Q: The target is a nucleotidyltransferase domain-containing protein from Chloroflexota, and its sequence is: MPSNTPKPSSHSVVIKSIDRARIEQAVEQYVARLRSEHPQIERVIWFGSWVNGLPSPGSDVDLCLIVSATDKPPRERVADFLPVGFPVGIDLFVYTREEFARLQEAHPGWHASIIAGREL
The binder is a 120-residue nanobody (VHH), which starts as: QVQLVESGGGLVQAGGSLRLSCAASGSIDSIVTLGWYRQAPGKQREVVATSLLPYVKYYADSVKGRFTISRDNDKNTVDLQMNNLKPEDTADYYCRAMVVDEGGGYGTYWGQGTQVTVSS

The predicted pose of the binder on its target:
């Protein structure tokens, strides 16, 4: 009789592999384009599951952009920065330097989650 | 708080069309984006399409040219017209809102989802 021990199914969740290197390259290329096109960008912080967790293949990239100035209210800023053809979804959070400083007091948990990220 | 209610899911044959609708209510003035995500059985949730204001839209590569997102800020709805449906479009479809408050905090709200099944 052949072996009666079925293989453990430890690899059953690797139907769609996470290509971390591809996502990191896409983010780096996109941020390089953002900075070249938008000199008002002072800081770019990549945070969320891709940086400090185990992302799933479809997880959104979370980016915080800190800009020197803007003439737009928060809800209208994101459109200027959205990519075309990015491999996963992107959530963008755009603050002026002053707004980000005040964010620490107004929303300390949210602020903490952003600063735990990776400067790009 | 924002509440999202999806409708329009169902069973459709490959090559067919279906229209999903999502109605937003509550603190709707703070909404930055409205969008559609999907989750197929055994897979992670992924972006399908998002709308930032009525004229700024993002589509995943897998649905470009087949799906059209439309946002009506007067009705606070976001619809997804799905044409030339394929079996791989079978999933639970979720409406998502990203909001910003006066203090600069961002939040995310999800609907309960609507099932789309595309038979071959």
């Amino acid at each position: 009789m052949p072996s009666n021990t079925p293989k453990p199914s430890s690899h059953s969740v690797v139907i769609k592999s996470i290509d971390r290197a591809r996502i990191e390259q896409a983010v780096e290329q996109y941020v390089a384009r953002l900075r070249s096109e938008h000199p008002q960008i002072e800081r770019v912080i990549w945070f969320g599951s891709w940086v400090n967790g185990l992302p799933s293949p479809g997880s959104d990239v979370d980016l915080c952009l800190i800009v020197s100035a803007t003439d737009k209210p928060p809800r209208e800023r994101v459109a200027d920065f959205l990519p075309v053809g990015f491999p996963v979804g992107i959530d963008l959070f755009v603050y002026t330097r002053e707004e980000f400083a005040r964010l620490q007091e107004a929303h300390p948990g949210w602020h903490a989650s952003i600063i735990a990220g990776r400067e790009l | 708080q924002v509440q999202l209610v999806e409708s329009g899911g169902g069973l459709v044959q490959a090559g067919g069309s279906l229209r999903l609708s999502c109605a937003a209510s509550g603190s709707i003035d703070s909404i930055v984006t409205l969008g559609w995500y999907r989750q197929a059985p055994g897979k992670q949730r992924e972006v399908v399409a998002t709308s930032l204001l009525p004229y700024v839209k993002y589509y995943a590569d897998s649905v470009k040219g087949r799906f059209t997102i439309s946002r009506d800020n007067d009705k606070n709805t976001v619809d997804l017209q799905m044409n030339n449906l394929k079996p791989e479009d079978t999933a639970d479809y979720y409406c998502r809102a990203m909001v910003v408050d006066e203090g600069g905090g961002y939040g995310t709200y999800w609907g309960q989802g609507t099932q789309v099944t595309v038979s071959s």
Both are numbered sequentially along the chain shown. Which part of the target is involved?

A: A patch built from helix residues such as R75 and V78, the strand running from I90 to Y95, and loops that include L82, P83 and F86 to G89. It mixes greasy surface with charge: D60 and D91 are acidic, R75 basic. Everything said here about structures and outcomes is computed, and no binding has been measured.

Q: How does the starting nanobody sit on it?

A: In the model, CDR3 does much of the work. Its R96 forms a salt bridge with target D91, M98 lies on D91 and F93, and Y106 rests against F93, Y95 and W110. In CDR2, L52 covers V78, A79 and L82, while Y58 hydrogen-bonds to the backbone of F86. In CDR1, V32 touches R75. This is the first incumbent.

Q: Take V32Q in CDR1, P54S in CDR2 and E102D in CDR3, made together. How does that design compare?

A: It is superior by the score and becomes the incumbent, so all three mutations carry forward. V32 only touches target R75; Q32 instead packs against V78 and hydrogen-bonds to the backbone of L92. E102 has no steady contact, whereas D102 forms a salt bridge with R75. Position 54 touches nothing steadily before or after. A polar side chain at 32 can make a hydrogen bond that valine cannot, which may help, but the pose also shifts and the three mutations are not separated.

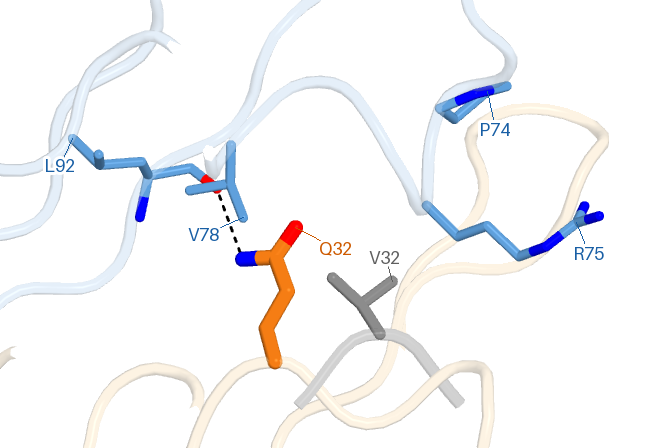
V32Q, with the old side chain gray, the new one orange and target residues P74, R75, V78 and L92 blue. These views use one predicted model apiece and draw its polar contacts as dashes; only those that persist from model to model count as bonds in the text.

Q: Next, Y55D and V56A in CDR2, with Y106W in CDR3?

A: By the score this design is inferior, so the incumbent stays. Y55 leaves target L82 when it becomes aspartate, and A56 only grazes A79 and L82 where V56 packs against L82 and P83. W106 keeps the contacts of Y106 with F93 and W110. The pose shifts, and Q32 loses its hydrogen bond to L92. A likely contributor is the charged D55 being a poor match for greasy L82, though the bundle hides each mutation's share.

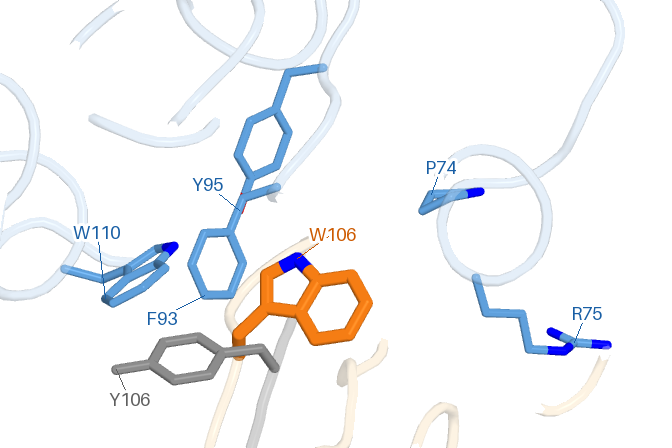
Y106W beside target residues P74, R75, F93, Y95 and W110.

Q: And L52F in CDR2 with G104V and Y106Q in CDR3?

A: Inferior by the score, and the incumbent holds. F52 keeps L82 and adds V78. G104 gives up its backbone hydrogen bond to target Y95, and V104 packs against H107 and W110 instead. Q106 makes no steady contact, where Y106 lies on F93 and W110. Glutamine has no aromatic ring to offer F93, which may matter, but the whole pose is different and no single mutation can be blamed.

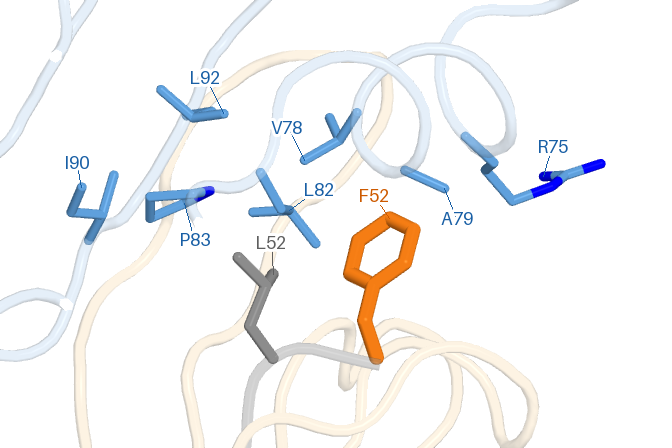
L52F beside target residues R75, V78, A79, L82, P83, I90 and L92.

Q: What about T50H and L53W in CDR2, plus D101M in CDR3?

A: The two designs are level by the score, and the incumbent is kept. H50 packs against target G89, which T50 only grazes. W53 covers R75 and V78, while L53 covers V78, A79 and L82. M101 reaches H107, where D101 has only a faint touch on P74. Elsewhere, L52 loses L82 and V56 loses P83, while Y55 gains A79. These gains and losses may roughly cancel.

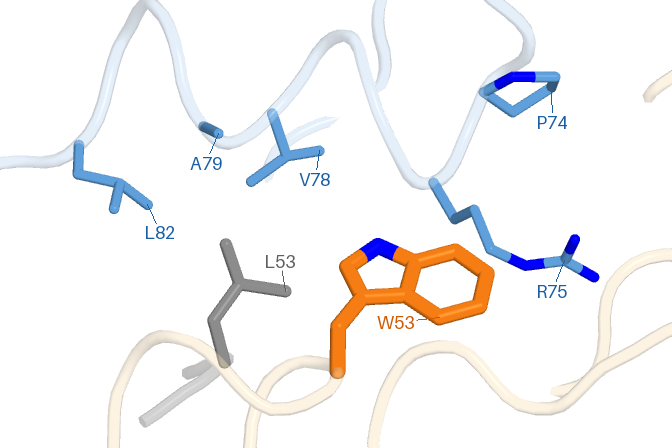
L53W beside target residues P74, R75, V78, A79 and L82.

Q: Now S30F in CDR1, Y58F in CDR2 and M98L in CDR3?

A: This design is far superior by the score. It is the new incumbent, and F30, F58 and L98 join the earlier mutations. S30 has no steady contact, while F30 packs against target R75. F58 keeps the contacts of Y58 with P87, V88 and G89, and L98 keeps those of M98 with D91 and F93. The new contact at 30 is the visible change, and an aromatic ring can sit favorably against an arginine, but the credit cannot be assigned to one mutation.

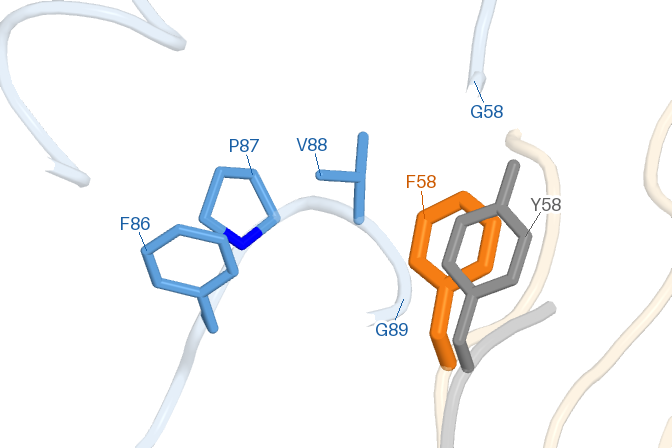
Y58F beside target residues G58, F86, P87, V88 and G89.

Q: Suppose only R96Q is made, in CDR3?

A: The result is far inferior by the score, and the incumbent remains. R96 forms salt bridges with target D60 and D91; Q96 makes no steady contact, and the pose shifts. Since this mutation stands alone, the drop belongs to it. The likely reason is charge: glutamine is neutral and cannot pair with the two acids.

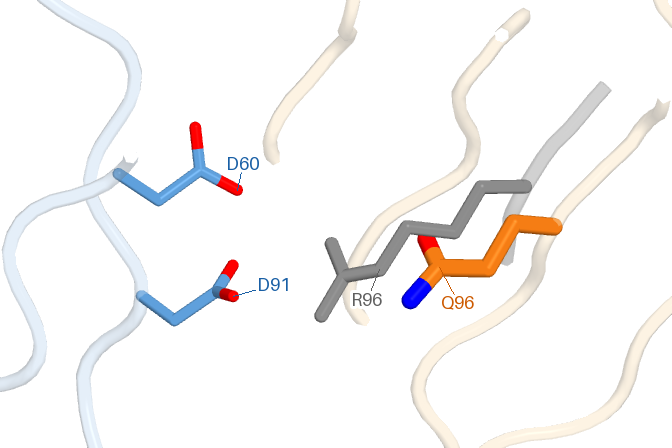
R96Q beside target residues D60 and D91.

Q: And F30V in CDR1, L53F in CDR2 and D102E in CDR3?

A: Far inferior by the score, so nothing carries forward. V30 still packs against target R75. F53 keeps V78 and L82 but loses A79. D102 has a salt bridge with R75, whereas E102 only grazes P74 and R75. The longer acid may place its charge less well, but these modest changes do not fully explain so large a drop.

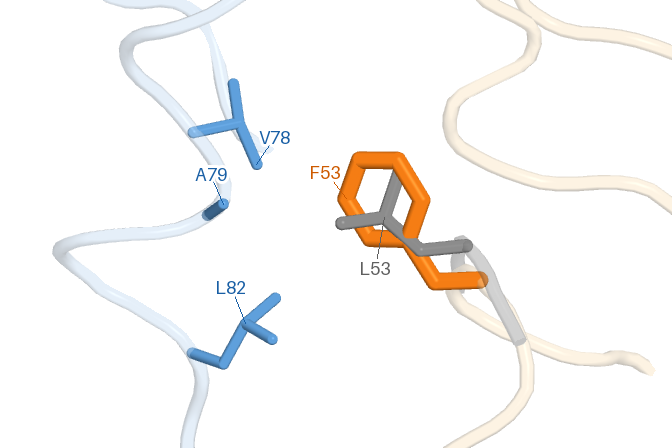
L53F beside target residues V78, A79 and L82.

Q: How about F30L, L52F and D102L?

A: By the score there is little between this design and the incumbent, which stays. L30 packs against target R75 as F30 does. F52 keeps L82 and P83 and adds V78 and L92, though neighboring L53 loses L82. L102 has no steady contact, so the salt bridge from D102 to R75 disappears, but the binder's D29 forms one with R75 instead. That replacement may be why losing D102 costs so little here.

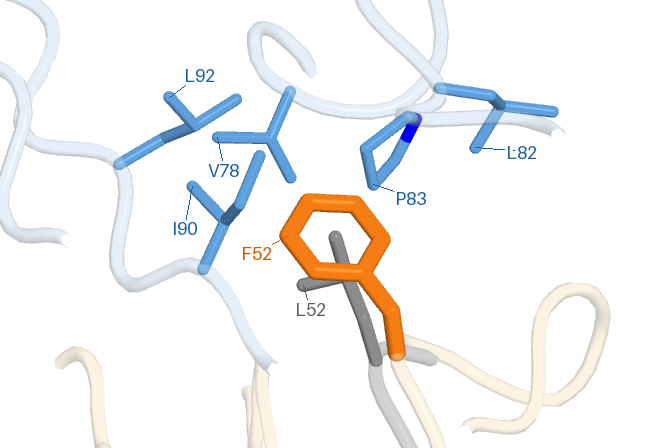
L52F beside target residues V78, L82, P83, I90 and L92.

Q: Y106F alone, in CDR3?

A: It is far inferior by the score, and the incumbent stands. Y106 packs against target F93 and Y95 and hydrogen-bonds to the backbone of V94. F106 keeps only F93. The mutation is isolated, so the loss is its own, and it probably reflects the missing hydroxyl, without which the side chain cannot make that hydrogen bond.

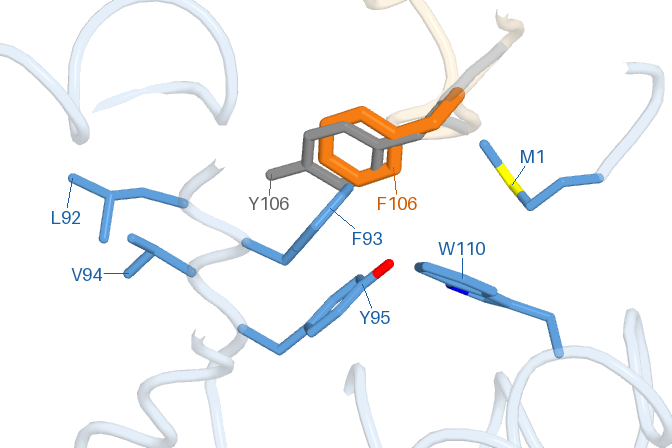
Y106F beside target residues M1, L92, F93, V94, Y95 and W110.

Q: L52Y, Y55G and F58N, all in CDR2?

A: The incumbent survives, as this design is inferior by the score. Y52 keeps target L82, loses P83 and gains a hydrogen bond to the backbone of I90. G55 loses the contact with L82, and N58 only grazes P83 where F58 packs against P87, V88 and G89. The pose shifts too. One new hydrogen bond may not repay the greasy contact given up, though the three mutations cannot be told apart.

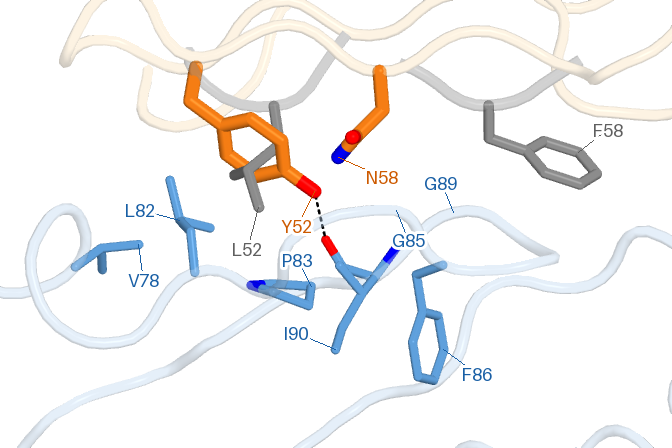
L52Y and F58N beside target residues V78, L82, P83, G85, F86, G89 and I90.

Q: V56M in CDR2 with Y106F and Y109H in CDR3?

A: Again the design is far inferior by the score, and the incumbent is unchanged. M56 keeps target P83 but loses L82. F106 gives up Y95 and the hydrogen bond to V94, holding F93 and adding W110. Position 109 has no steady contact either way. Y106F is just as damaging by itself, so it probably accounts for much of the drop; the other two remain unresolved.

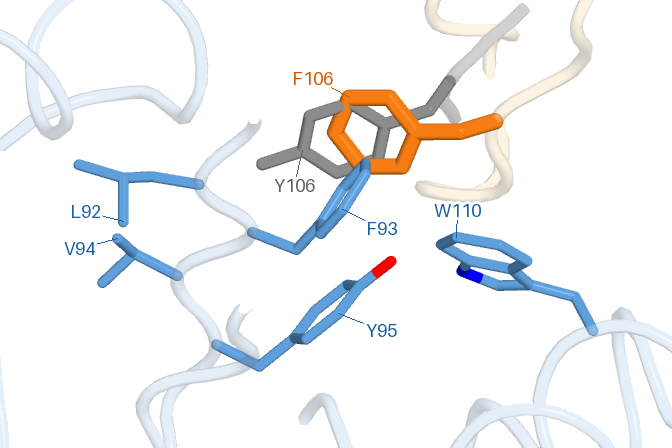
Y106F beside target residues L92, F93, V94, Y95 and W110.

Q: G104A alone, in CDR3?

A: Superior by the score, so A104 is carried forward in a new incumbent. G104 only grazes target P74 and Y95, while A104 packs against both and against E99. The gain belongs to this mutation alone. Alanine's small methyl group probably adds contact that glycine, with no side chain, cannot.

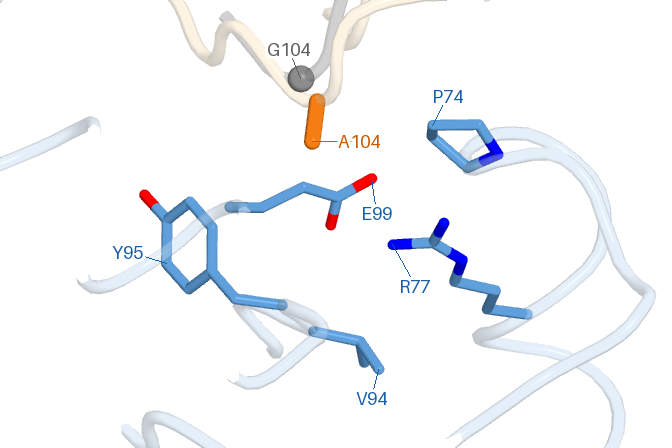
G104A beside target residues P74, R77, V94, Y95 and E99.

Q: L52S, L53S and F58H, all in CDR2?

A: This one is far inferior by the score, and the incumbent stays. S52 only grazes target L82, and S53 loses V78, A79 and L82 altogether. H58 keeps V88 and G89 and even adds a hydrogen bond to the backbone of G89. The likeliest problem is that small, polar serines cannot replace the leucines' greasy contact, though the pose also shifts.

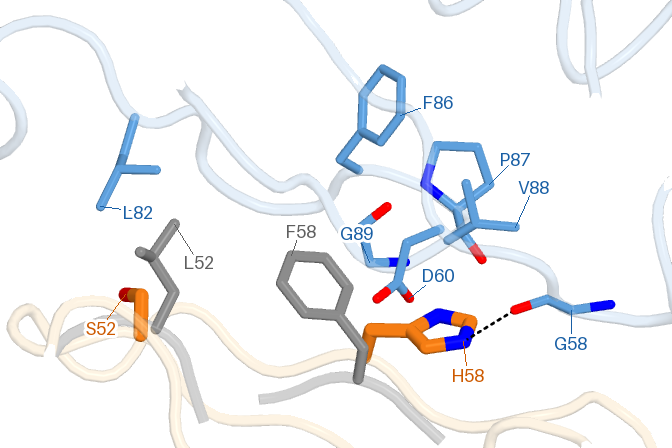
F58H and L52S beside target residues G58, D60, L82, F86, P87, V88 and G89.

Q: F58A in CDR2 with V100N and Y106F in CDR3?

A: The score puts it far below the incumbent, which is inferior by a wide margin rather than a close call, so none of the three is kept. A58 holds target V88 but loses G89. N100 no longer packs against P74. F106 keeps F93 but loses Y95 and the hydrogen bond to V94, the same loss seen when Y106F is made alone. The salt bridge from D102 to R75 goes as well, although the binder's D61 gains one with R22.

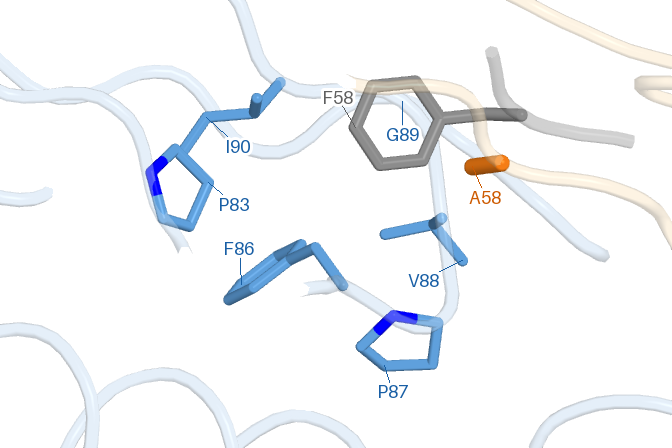
F58A beside target residues P83, F86, P87, V88, G89 and I90.

Q: T50E and L52Y in CDR2, with Y106M in CDR3?

A: Far inferior by the score; the incumbent remains. The prediction settles on no trustworthy pose, so there are no new contacts to read. In the incumbent, T50 grazes target D60 and G89, L52 packs against L82, and Y106 holds F93, Y95 and the backbone of V94. A negative E50 near the acidic D60 would be expected to repel, but that is only one possible cause among three mutations.

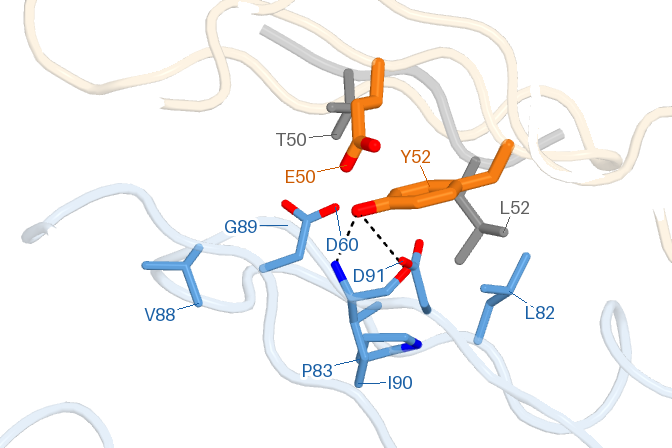
L52Y and T50E beside target residues D60, L82, P83, V88, G89, I90 and D91.

Q: L53W and F58M in CDR2, plus G103Y in CDR3?

A: Inferior by the score, leaving the incumbent in place. W53 keeps target V78 and A79, loses L82 and gains E76. M58 holds V88 and G89 and adds P87. Y103 merely grazes P74, as G103 does. L52 also gains V78, and V100 gains R75. On contacts alone this design looks no poorer, so they do not explain the result.

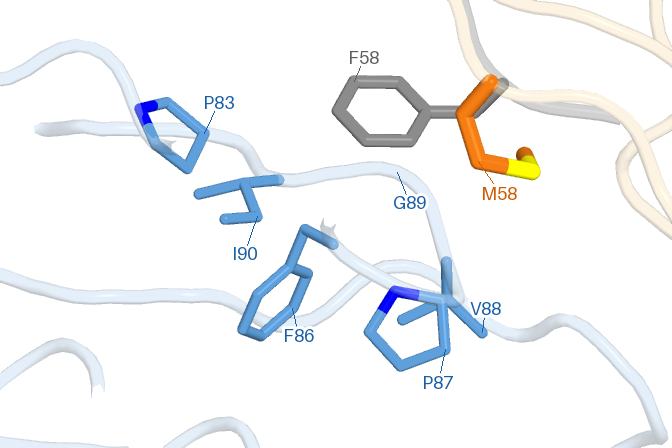
F58M beside target residues P83, F86, P87, V88, G89 and I90.

Q: L52Y, L53S and F58N, again all in CDR2?

A: The design is far inferior by the score, and the incumbent holds. Y52 keeps target L82 and adds I90, but S53 only grazes A79. N58 swaps its packing on V88 and G89 for a hydrogen bond to the backbone of G85. As the pose shifts, V100 loses P74 and Y106 loses its hydrogen bond to V94. Trading greasy side chains for polar ones probably hurts, but the shares are unknown.

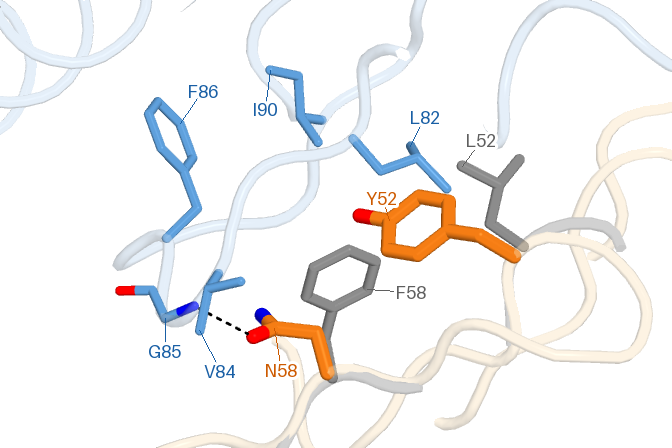
F58N and L52Y beside target residues L82, V84, G85, F86 and I90, with the old binder laid onto the new pose.

Q: T33D in CDR1, L52I in CDR2 and Y106G in CDR3?

A: By the score it is far inferior, and the incumbent is kept. Here too the model gives no reliable pose. In the incumbent, T33 grazes target I90 and D91, L52 packs against L82, and Y106 anchors on F93, Y95 and V94. Glycine has no side chain with which to make any of the Y106 contacts, a probable part of the loss.

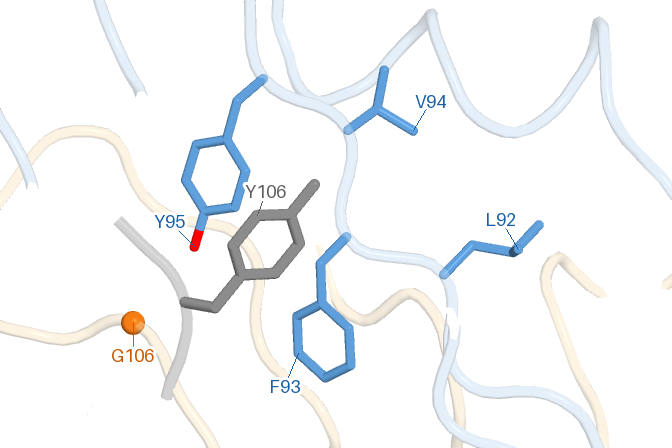
Y106G beside target residues L92, F93, V94 and Y95, with the variant laid onto the earlier design's pose.

Q: Which design finishes best, then?

A: The one carrying V32Q, P54S, E102D, S30F, Y58F, M98L and G104A. It is far superior to the start by the score, and its interface is predicted with confidence. Its sequence is: QVQLVESGGGLVQAGGSLRLSCAASGSIDFIQTLGWYRQAPGKQREVVATSLLSYVKFYADSVKGRFTISRDNDKNTVDLQMNNLKPEDTADYYCRALVVDDGAGYGTYWGQGTQVTVSS

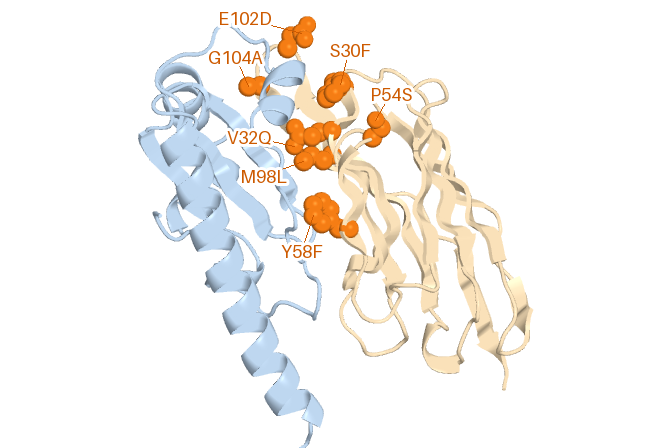
The whole final complex, target pale blue and binder pale orange, with side chains that differ from the start as orange spheres.

Q: So what does this target want from a binder?

A: The predictions favor two firm anchors in CDR3. Position 96 wants a positive charge for target D60 and D91, since neutral glutamine alone is costly. Position 106 wants tyrosine, whose ring meets F93 and Y95 and whose side chain bonds to the backbone of V94; phenylalanine alone is costly, and no other replacement tried there comes in a better design. Position 104 favors alanine over glycine, while valine appears only in an inferior bundle.

The rest is less certain, because the mutations come together. CDR2 seems to want greasy side chains at 52 and 53 over V78, A79 and L82. Serine there accompanies large losses, while bulkier aromatics give mixed results and no gain. Phenylalanine at 58 suits the P87 to G89 loop, and none of its replacements appears in a better design. Near R75, a greasy residue at 30 and an aspartate at 102 look useful, though leucine at 102 is tolerated once, when D29 takes over the salt bridge. Glutamine at 32 fits V78 and L92. It seems wise to avoid new acids at 33 or 50, close to D91 and D60, and to avoid giving up greasy contact for a single new hydrogen bond.